# Fitting a minibinder around a tryptophan on a histidine kinase

A helix-borne tryptophan is the landmark of this site on a Pseudomonas histidine kinase, offering a broad ring to pack against and an NH that can donate a hydrogen bond. The binder set against it was an 85-residue minibinder.

Target, possibly a single domain of the kinase: MLNSQDWPLQYDSFMFESQTLLNRCEECLAHLEMIGDDEDAVLGLQNSLQRLGNHARQASAPAMAALAEQLHGCLDAAHGGCLGGEARSIIRSCLALLAWQLELIDPGTGELPMDDGEQQELLERLAPAISQHATDP

Starting binder: NEEDLSPEERRERRIFMARWDVFLEYKKPLIPVAKVIFADFNRKVEEAGGSPEKVKAARQELHRQMDAAIAEHKAVEDAKLAKIN

Modelled complex:
């Protein structure tokens, strides 16, 4: 039992990997702000969000997992469509919220001090912002 | 009793308690501050009545308030946690 993978590693591993994945998300978004239709950056953002949601779910942090999963779902539904400035701004706000969640998460329970009001407001605005470039029919 | 624990179990308990002490001293006081900041944001969004400019201003203020609150505690928190690891 000298393996450092027990209780303290579980918390440290969650924090380290979550911060790494969140940094990758922010890098992908920054690239998209320079090259708005960079398909590789969108895929990188989607992959990082999927991994973050899986990691948070495994660590019993369901609120953080829910935001990452819901954001991933919005991007996945866009099927590689161009992300306009409104969509990118909303995504930036979602990533900021994830960063604050990571700073504020209770290490013993996985609970957060904020309700999901901002999360829902952001996600409700994101879907129309992504689809505003789609043709109806 | 802590003397019933193996040496490794005692070490792990001490590490957990030290990290929890850092949480209680530095992170846990941040929680009610964050609740107030988010409640203020929610109120401003309701008062905006759908105005994109007012929502944007409220979100910019949310970012400033949250970043400032976290930064105030971050350097001290990081130093304390590093001593544990």
């Amino acid at each position: 039992m000298l393996n450092s993978q027990d209780w303290p590693l579980q918390y440290d591993s969650f924090m380290f990997e979550s911060q790494t994945l969140l940094n990758r998300c922010e890098e992908c978004l920054a690239h998209l702000e320079m090259i708005g239709d960079d398909e590789d950056a969108v895929l990188g953002l989607q992959n990082s969000l999927q991994r973050l949601g899986n990691h948070a779910r495994q660590a019993s942090a369901p609120a953080m997992a829910a935001l990452a999963e819901q954001l991933h779902g919005c991007l996945d539904a866009a099927h590689g469509g161009c992300l306009g400035g409104e969509a990118r701004s909303i995504i930036r706000s979602c990533l900021a919220l994830l960063a604050w969640q990571l700073e504020l998460i209770d290490p013993g329970t996985g609970e957060l001090p904020m309700d999901d009001g901002e999360q829902q407001e952001l996600l409700e605005r994101l879907a129309p912002a992504i689809s505003q470039h789609a043709t109806d029919p | 009793n802590e003397e019933d624990l193996s040496p490794e179990e005692r070490r792990e308990r001490r590490i957990f308690m030290a990290r929890w002490d850092v949480f209680l001293e530095y992170k846990k006081p941040l929680i009610p501050v964050a609740k107030v900041i988010f409640a203020d944001f929610n109120r401003k969004v309701e008062e905006a009545g759908g105005s994109p400019e007012k929502v944007k201003a409220a979100r910019q203020e949310l970012h400033r308030q949250m970043d400032a609150a976290i930064a105030e505690h971050k350097a001290v928190e990081d130093a304390k946690l590093a001593k544990i690891n």

Every structure here was computed, and every effect reflects a prediction model's score for the interface, not a measurement. A script chose the swaps, all in the binder, and made each set on the incumbent, the best design so far.

At the start, the binder's second helix lay against that tryptophan, Trp100, with charged contacts to the target's Glu103, Glu118 and Glu121. Its first helix ran along the target's Leu104, Pro107 and Pro113.

## Along the target's Leu104

The first design, with p.Arg19Ile, p.Leu30Phe and p.Asn85Asp, ranked worse. The binder's Phe30 rested on the target's Leu104 as leucine had, Ile19 only grazed the target's Asp12, and position 85 stayed clear. Yet the binder's Asp67 and Ile70 lost contact with Trp100, perhaps because the larger ring nudged the helices.

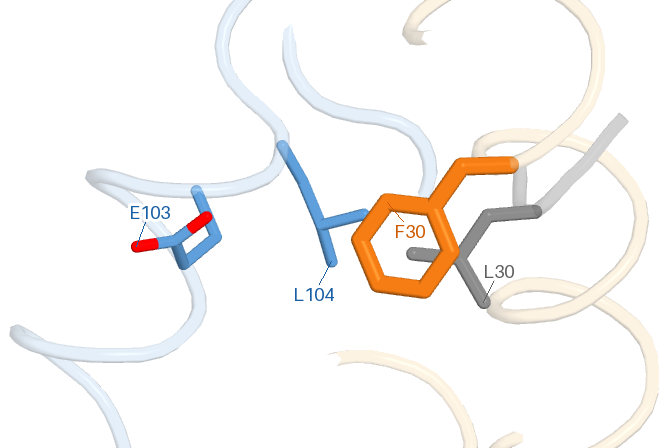
The p.Leu30Phe swap beside the target's Glu103 and Leu104, with the old side chain gray, the new one orange and target residues blue. Each close-up shows one of several predicted models, with close polar atoms joined by dashes; the text counts only contacts that most of the models share.

Pairing p.Lys27Met with p.Asn85Ser left the ranking about level. The binder's Lys27 had hydrogen-bonded to the backbone of the target's Glu103, which a methionine side chain cannot do. Met27 instead met the target's Phe16 and Thr20 in a different pose, so the tie did not show that lysine was dispensable in the original one.

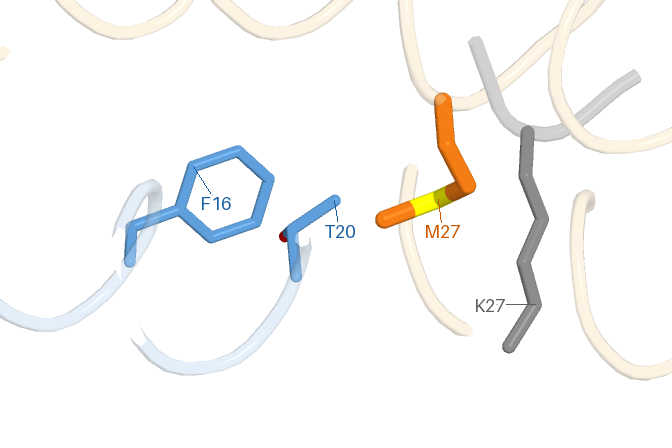
The p.Lys27Met swap near the target's Phe16 and Thr20, with the old binder overlaid on the new pose.

A design carrying p.Ala34Phe and p.Glu77His was far inferior by the score. The model could not place it with confidence. The binder's Ala34 had sat against the target's Leu104, where a phenyl ring may not fit, while Glu77 had made no steady contact.

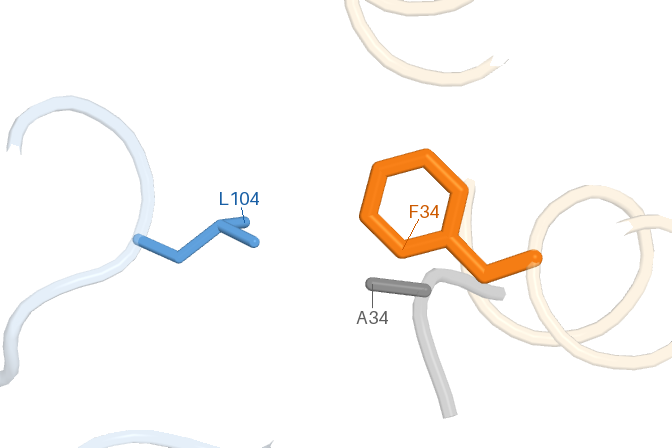
The p.Ala34Phe swap by the target's Leu104, overlaid on the earlier pose.

## The glutamates and the flanks of Trp100

Together, p.Ile31Leu and p.Arg59Leu were predicted to impair binding greatly, and left the pose uncertain. The binder's Arg59 had formed salt bridges with the target's Glu118 and Glu121, which leucine cannot replace. Reshaping the binder's Ile31, which had leaned on the target's Pro113, may also have contributed.

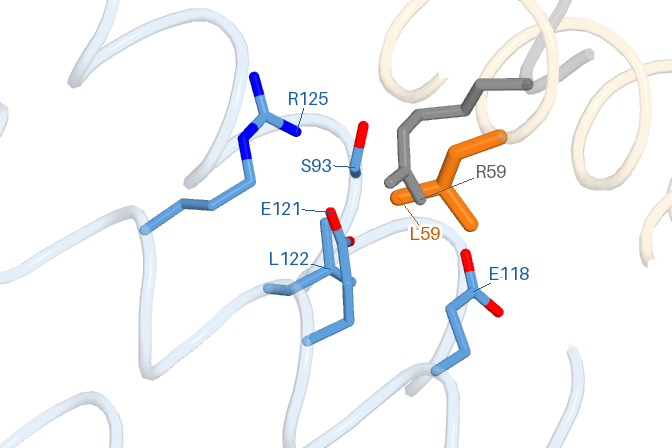
The p.Arg59Leu swap near the target's Glu118, Glu121, Leu122 and Arg125, overlaid on the earlier pose.

Predicted affinity hardly moved with p.Arg19Asn, p.Phe23Ile and p.Lys74Arg. The binder's positions 19 and 23 had no steady partner before or after, and Arg74 preserved the salt bridge to the target's Glu103. The hydrogen bond from the binder's Asp67 to Trp100 disappeared without evident cost.

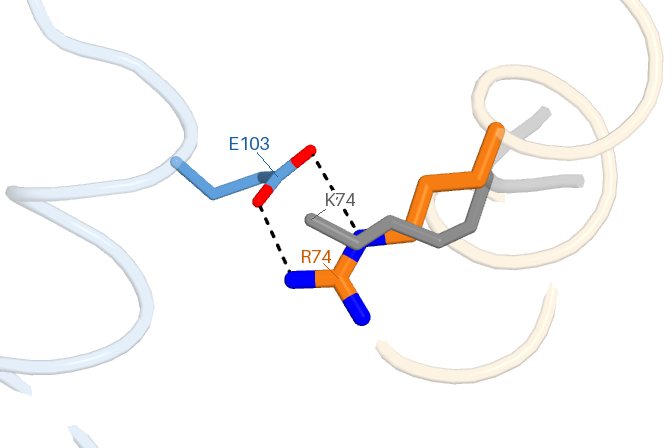
The p.Lys74Arg swap beside the target's Glu103.

The combination of p.Arg19Glu and p.Ile31Val ranked far worse, with no reliable placement. Valine offered less reach than the binder's Ile31 toward the target's Pro113. Position 19 had made no steady contact, though reversing its charge near an acidic target might have mattered too.

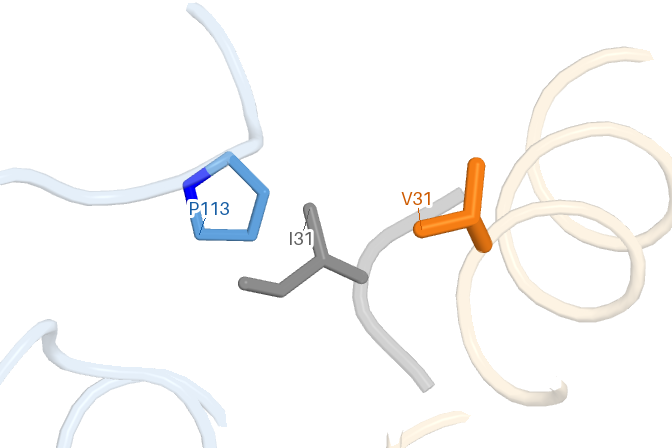
The p.Ile31Val swap by the target's Pro113, overlaid on the earlier pose.

With p.Leu62Val and p.Glu77Asp, predicted affinity was much lower and the docking doubtful. The binder's Leu62 had pressed on Trp100. Valine is shorter and less suited to a helix, which makes it a likelier cause than the swap at the non-contacting position 77.

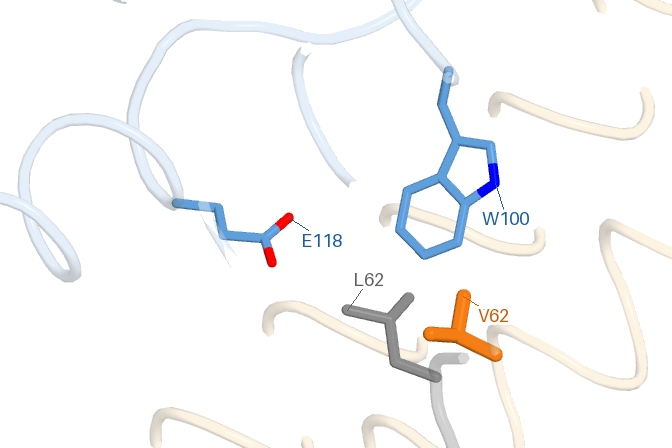
The p.Leu62Val swap near the target's Trp100 and Glu118.

The design with p.Asp67Glu and p.Lys74Arg was about even by the score. Both swaps preserved charge: the binder's Glu67 still hydrogen-bonded to Trp100, and Arg74 still paired with the target's Glu103. New contacts from the binder's Lys27 to Glu103 and Val55 to Glu121 brought no clear gain.

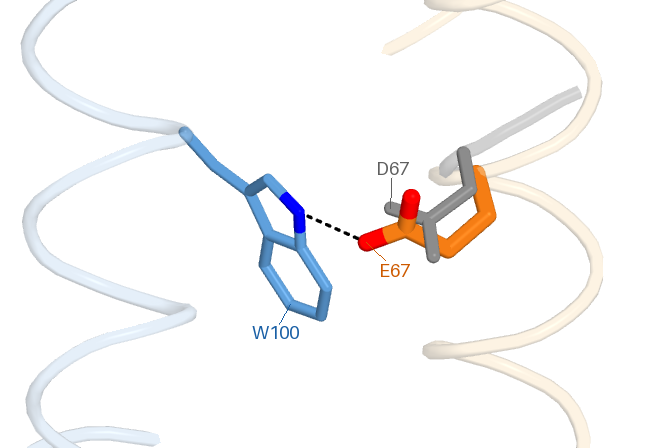
The p.Asp67Glu swap beside the target's Trp100.

Combining p.Trp20Ile, p.Leu62Tyr and p.His63Trp was expected to reduce affinity sharply. No trustworthy pose emerged. The binder's Leu62 and His63 had both touched Trp100, so larger rings may have crowded it, while isoleucine removed the ring that had covered the target's Pro107.

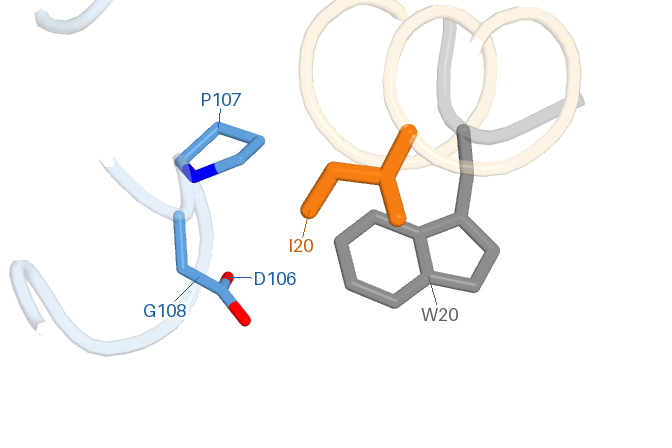
The p.Trp20Ile swap near the target's Asp106, Pro107 and Gly108, overlaid on the earlier pose.

A design with p.Asn42Lys, p.Met66Ile and p.Glu77Tyr ranked far worse and had no dependable pose. The binder's Met66 had lain against Trp100, and Asn42 had only brushed the target's Asp115 and Glu118. Lysine would seem to suit those acids, and the contacts did not explain the result.

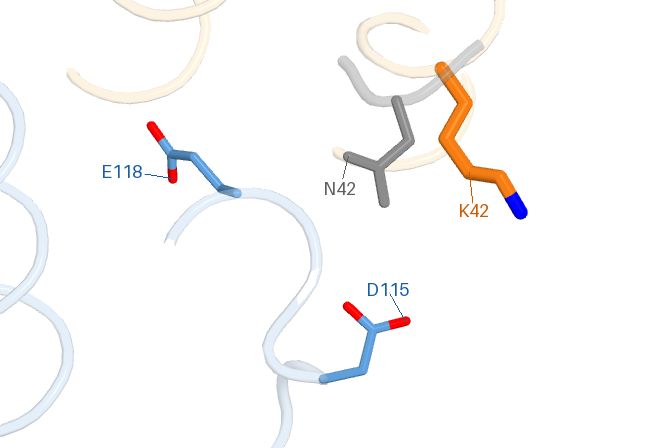
The p.Asn42Lys swap near the target's Asp115 and Glu118, overlaid on the earlier pose.

## Around the target's Pro107 and Tyr11

The swaps p.Lys27Val and p.Glu77Asn were predicted to impair binding, and the placement was again uncertain. Valine could not reproduce the bond from the binder's Lys27 to the target's Glu103 backbone. However, every design that altered the binder's Glu77 had an uncertain pose, so an indirect effect there could not be excluded.

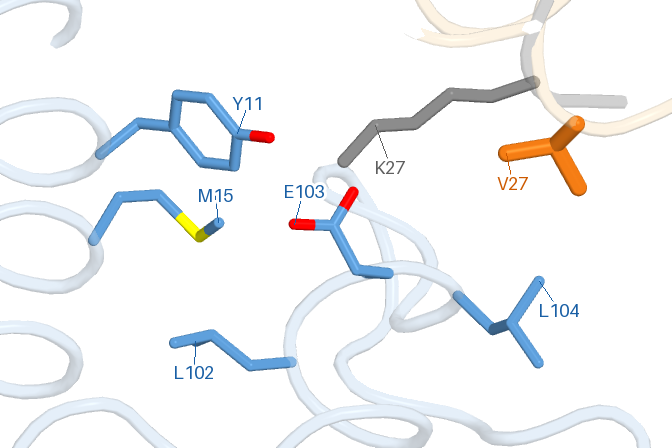
The p.Lys27Val swap near the target's Tyr11, Leu102, Glu103 and Leu104, overlaid on the earlier pose.

The design with p.Phe16Val and p.Trp20Phe ranked far better and became the incumbent. Where the binder's Trp20 had touched only the target's Pro107, Phe20 also reached Trp7, Pro8 and Tyr11. The binder's Val16 met the target's Leu9 and Asp12, where Phe16 had made no steady contact, and Lys27 gained a bond to the target's Leu102 backbone. Smaller hydrophobic side chains probably let the binder settle against this additional helix, though neither swap was tested alone.

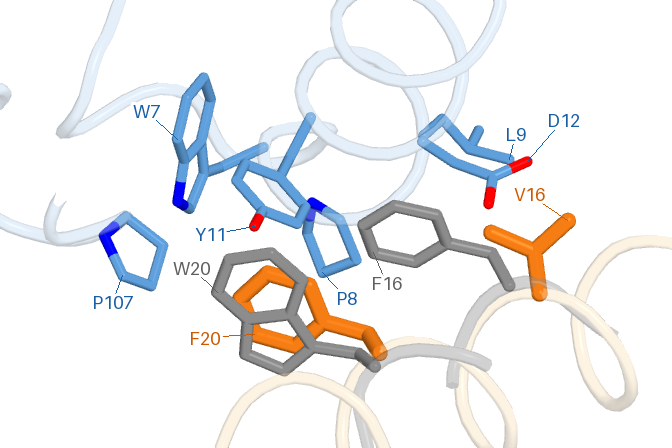
The p.Trp20Phe and p.Phe16Val swaps among the target's Trp7, Pro8, Leu9, Tyr11, Asp12 and Pro107, with the old binder overlaid on the new pose.

Adding p.Phe23Leu, p.Pro29Lys and p.Met66Ile was predicted to improve binding, and all were carried forward. The binder's Leu23 kept the contact with the target's Tyr11, and Ile66 the one with Trp100. The binder's Lys27 traded a bond to Tyr11 for one to the Ile105 backbone, while its Ile31 moved from Pro113 to Leu104 and Asp106. Lys29 made no steady contact, but removing a proline may have regularized the binder's first helix. Since p.Met66Ile had also appeared in a much poorer design, its own effect remained unknown.

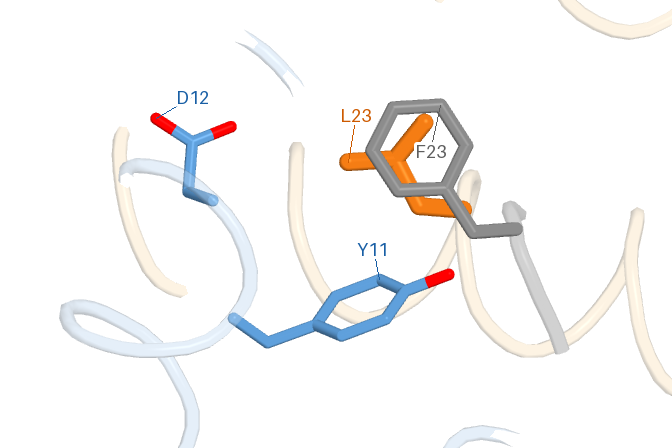
The p.Phe23Leu swap beside the target's Tyr11 and Asp12.

## Between the target's Leu104 and Pro113

Against this new incumbent, p.Ala34Ile, p.Arg59Ala and p.Asp67Trp were far inferior by the score. The binder's Ala59 gave up the salt bridges to the target's Glu118 and Glu121, and Trp67 touched Trp100 without the hydrogen bond. The binder's Ile34 reached the target's Pro113, but Ile31 and Phe38 came away from Leu104, suggesting that the added bulk acted as a wedge.

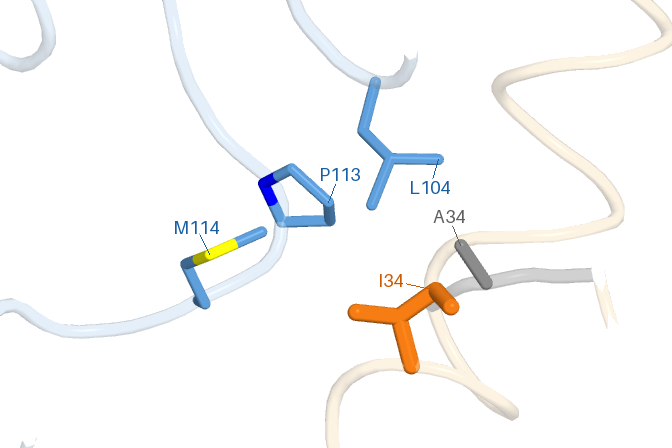
The p.Ala34Ile swap near the target's Leu104, Pro113 and Met114.

Predicted affinity was far lower with p.Phe20Arg, p.Ala34Ile and p.Arg59Lys. The binder's Arg20 retained the target's Trp7 and Pro8 but lost Tyr11. Lys59 paired only with the target's Glu121, perhaps for want of arginine's broad charged tip. With Ile34 present, the binder's Ile31 again left Leu104.

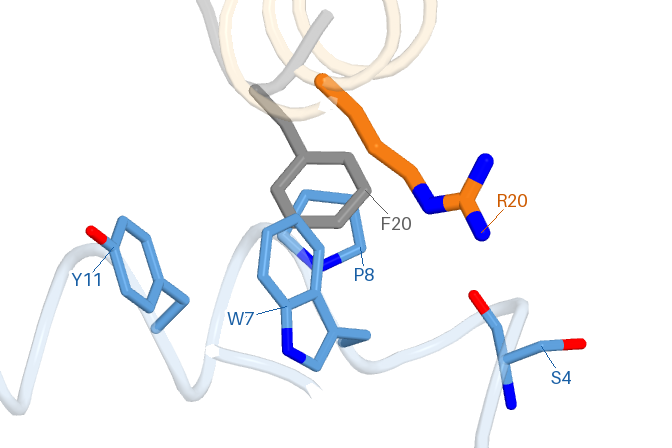
The p.Phe20Arg swap near the target's Trp7, Pro8 and Tyr11.

The set p.Leu24Val, p.Ala34Leu and p.Lys74Tyr was expected to reduce affinity substantially. The binder's Val24 made firmer contact with the target's Pro107, but uncharged Tyr74 forfeited the salt bridge to Glu103. Leu34 spanned the target's Leu104 and Pro113 while the binder's Leu30 and Ile31 lost Leu104, again consistent with crowding.

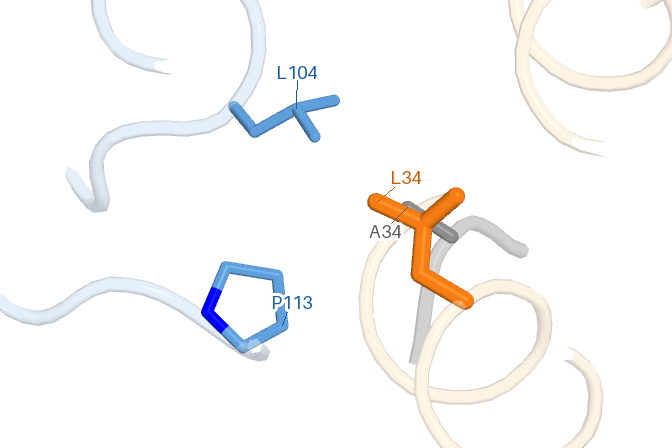
The p.Ala34Leu swap by the target's Leu104 and Pro113.

A design with p.Leu30Met and p.Ala34Leu ranked far worse and could not be docked convincingly. Both binder positions had rested on the target's Leu104. Every design that enlarged Ala34 had now fared much worse, which pointed to limited room, although other swaps always came with it.

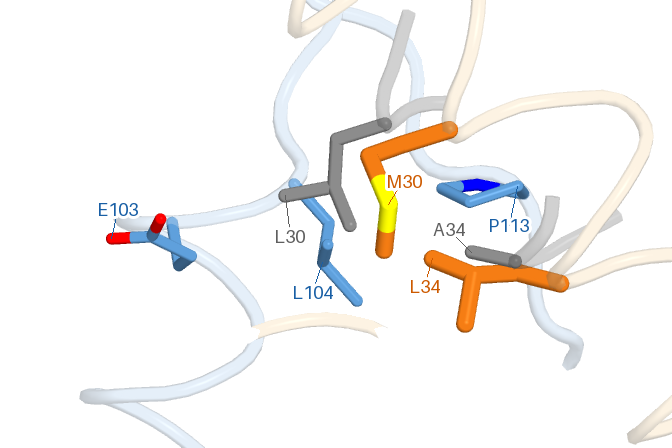
The p.Ala34Leu and p.Leu30Met swaps near the target's Glu103, Leu104 and Pro113, overlaid on the earlier pose.

With p.Lys27Arg, p.Ile31Phe and p.Asp67Pro, predicted affinity was lower. The binder's Arg27 kept the bonds to the target's backbone, while Phe31 left Leu104 for Glu111, Leu112 and Pro113. Pro67 touched Trp100 without a hydrogen bond, and the binder's His63 lost its bond to Glu118. Proline may have distorted the second helix enough to outweigh the new packing.

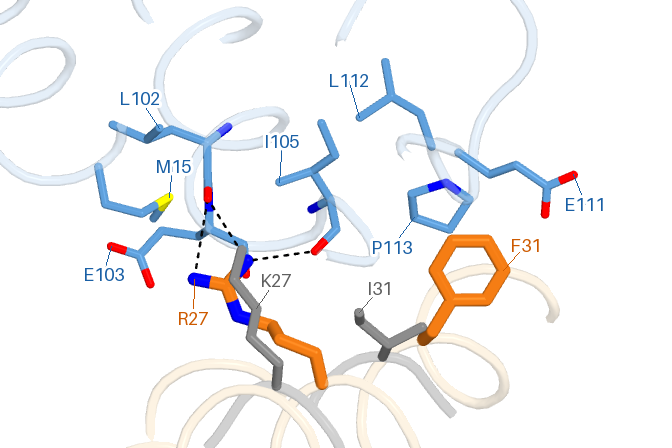
The p.Lys27Arg and p.Ile31Phe swaps near the target's Leu102, Glu103, Ile105, Glu111, Leu112 and Pro113.

## The whole interface

The best design carried p.Phe16Val, p.Trp20Phe, p.Phe23Leu, p.Pro29Lys and p.Met66Ile. It ranked far better than the start, with a confidently predicted interface.

Final binder: NEEDLSPEERRERRIVMARFDVLLEYKKKLIPVAKVIFADFNRKVEEAGGSPEKVKAARQELHRQIDAAIAEHKAVEDAKLAKIN

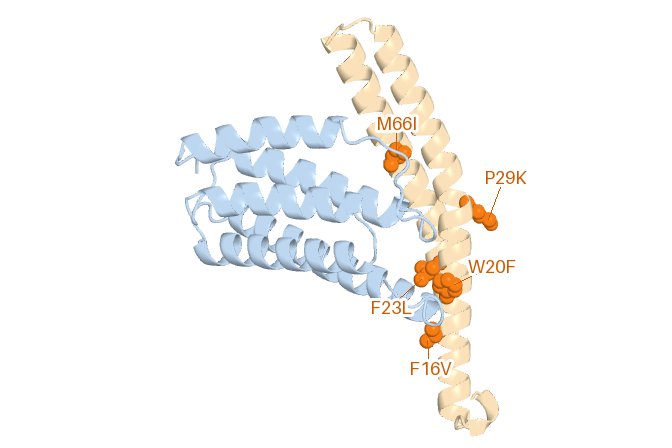
The final complex, with the target pale blue, the binder pale orange and side chains that differ from the start as orange spheres.

The predictions favor snug hydrophobic packing bordered by positive charges. On the binder's first helix, that means moderately sized residues such as Val16, Phe20 and Leu23 toward the target's Trp7, Pro8 and Tyr11 patch, and a long donor such as Lys27 for the backbone of Leu102, Glu103 and Ile105. The target's Leu104 appears best served by the binder's Leu30, Ile31 and a small Ala34, with Phe38 reaching across to Trp100, Pro113 and Met114.

On the second helix, the predictions favor Leu62, His63 and Ile66 around the target's Trp100, with aspartate or glutamate at 67 to accept its hydrogen bond. They favor Arg59 opposite the target's Glu118 and Glu121, and lysine or arginine at 74 opposite Glu103. Since swaps always came in groups, the warnings are inferences: avoid bulk at binder position 34, larger rings at 62 and 63, proline within the second helix, and uncharged replacements for the residues facing those glutamates.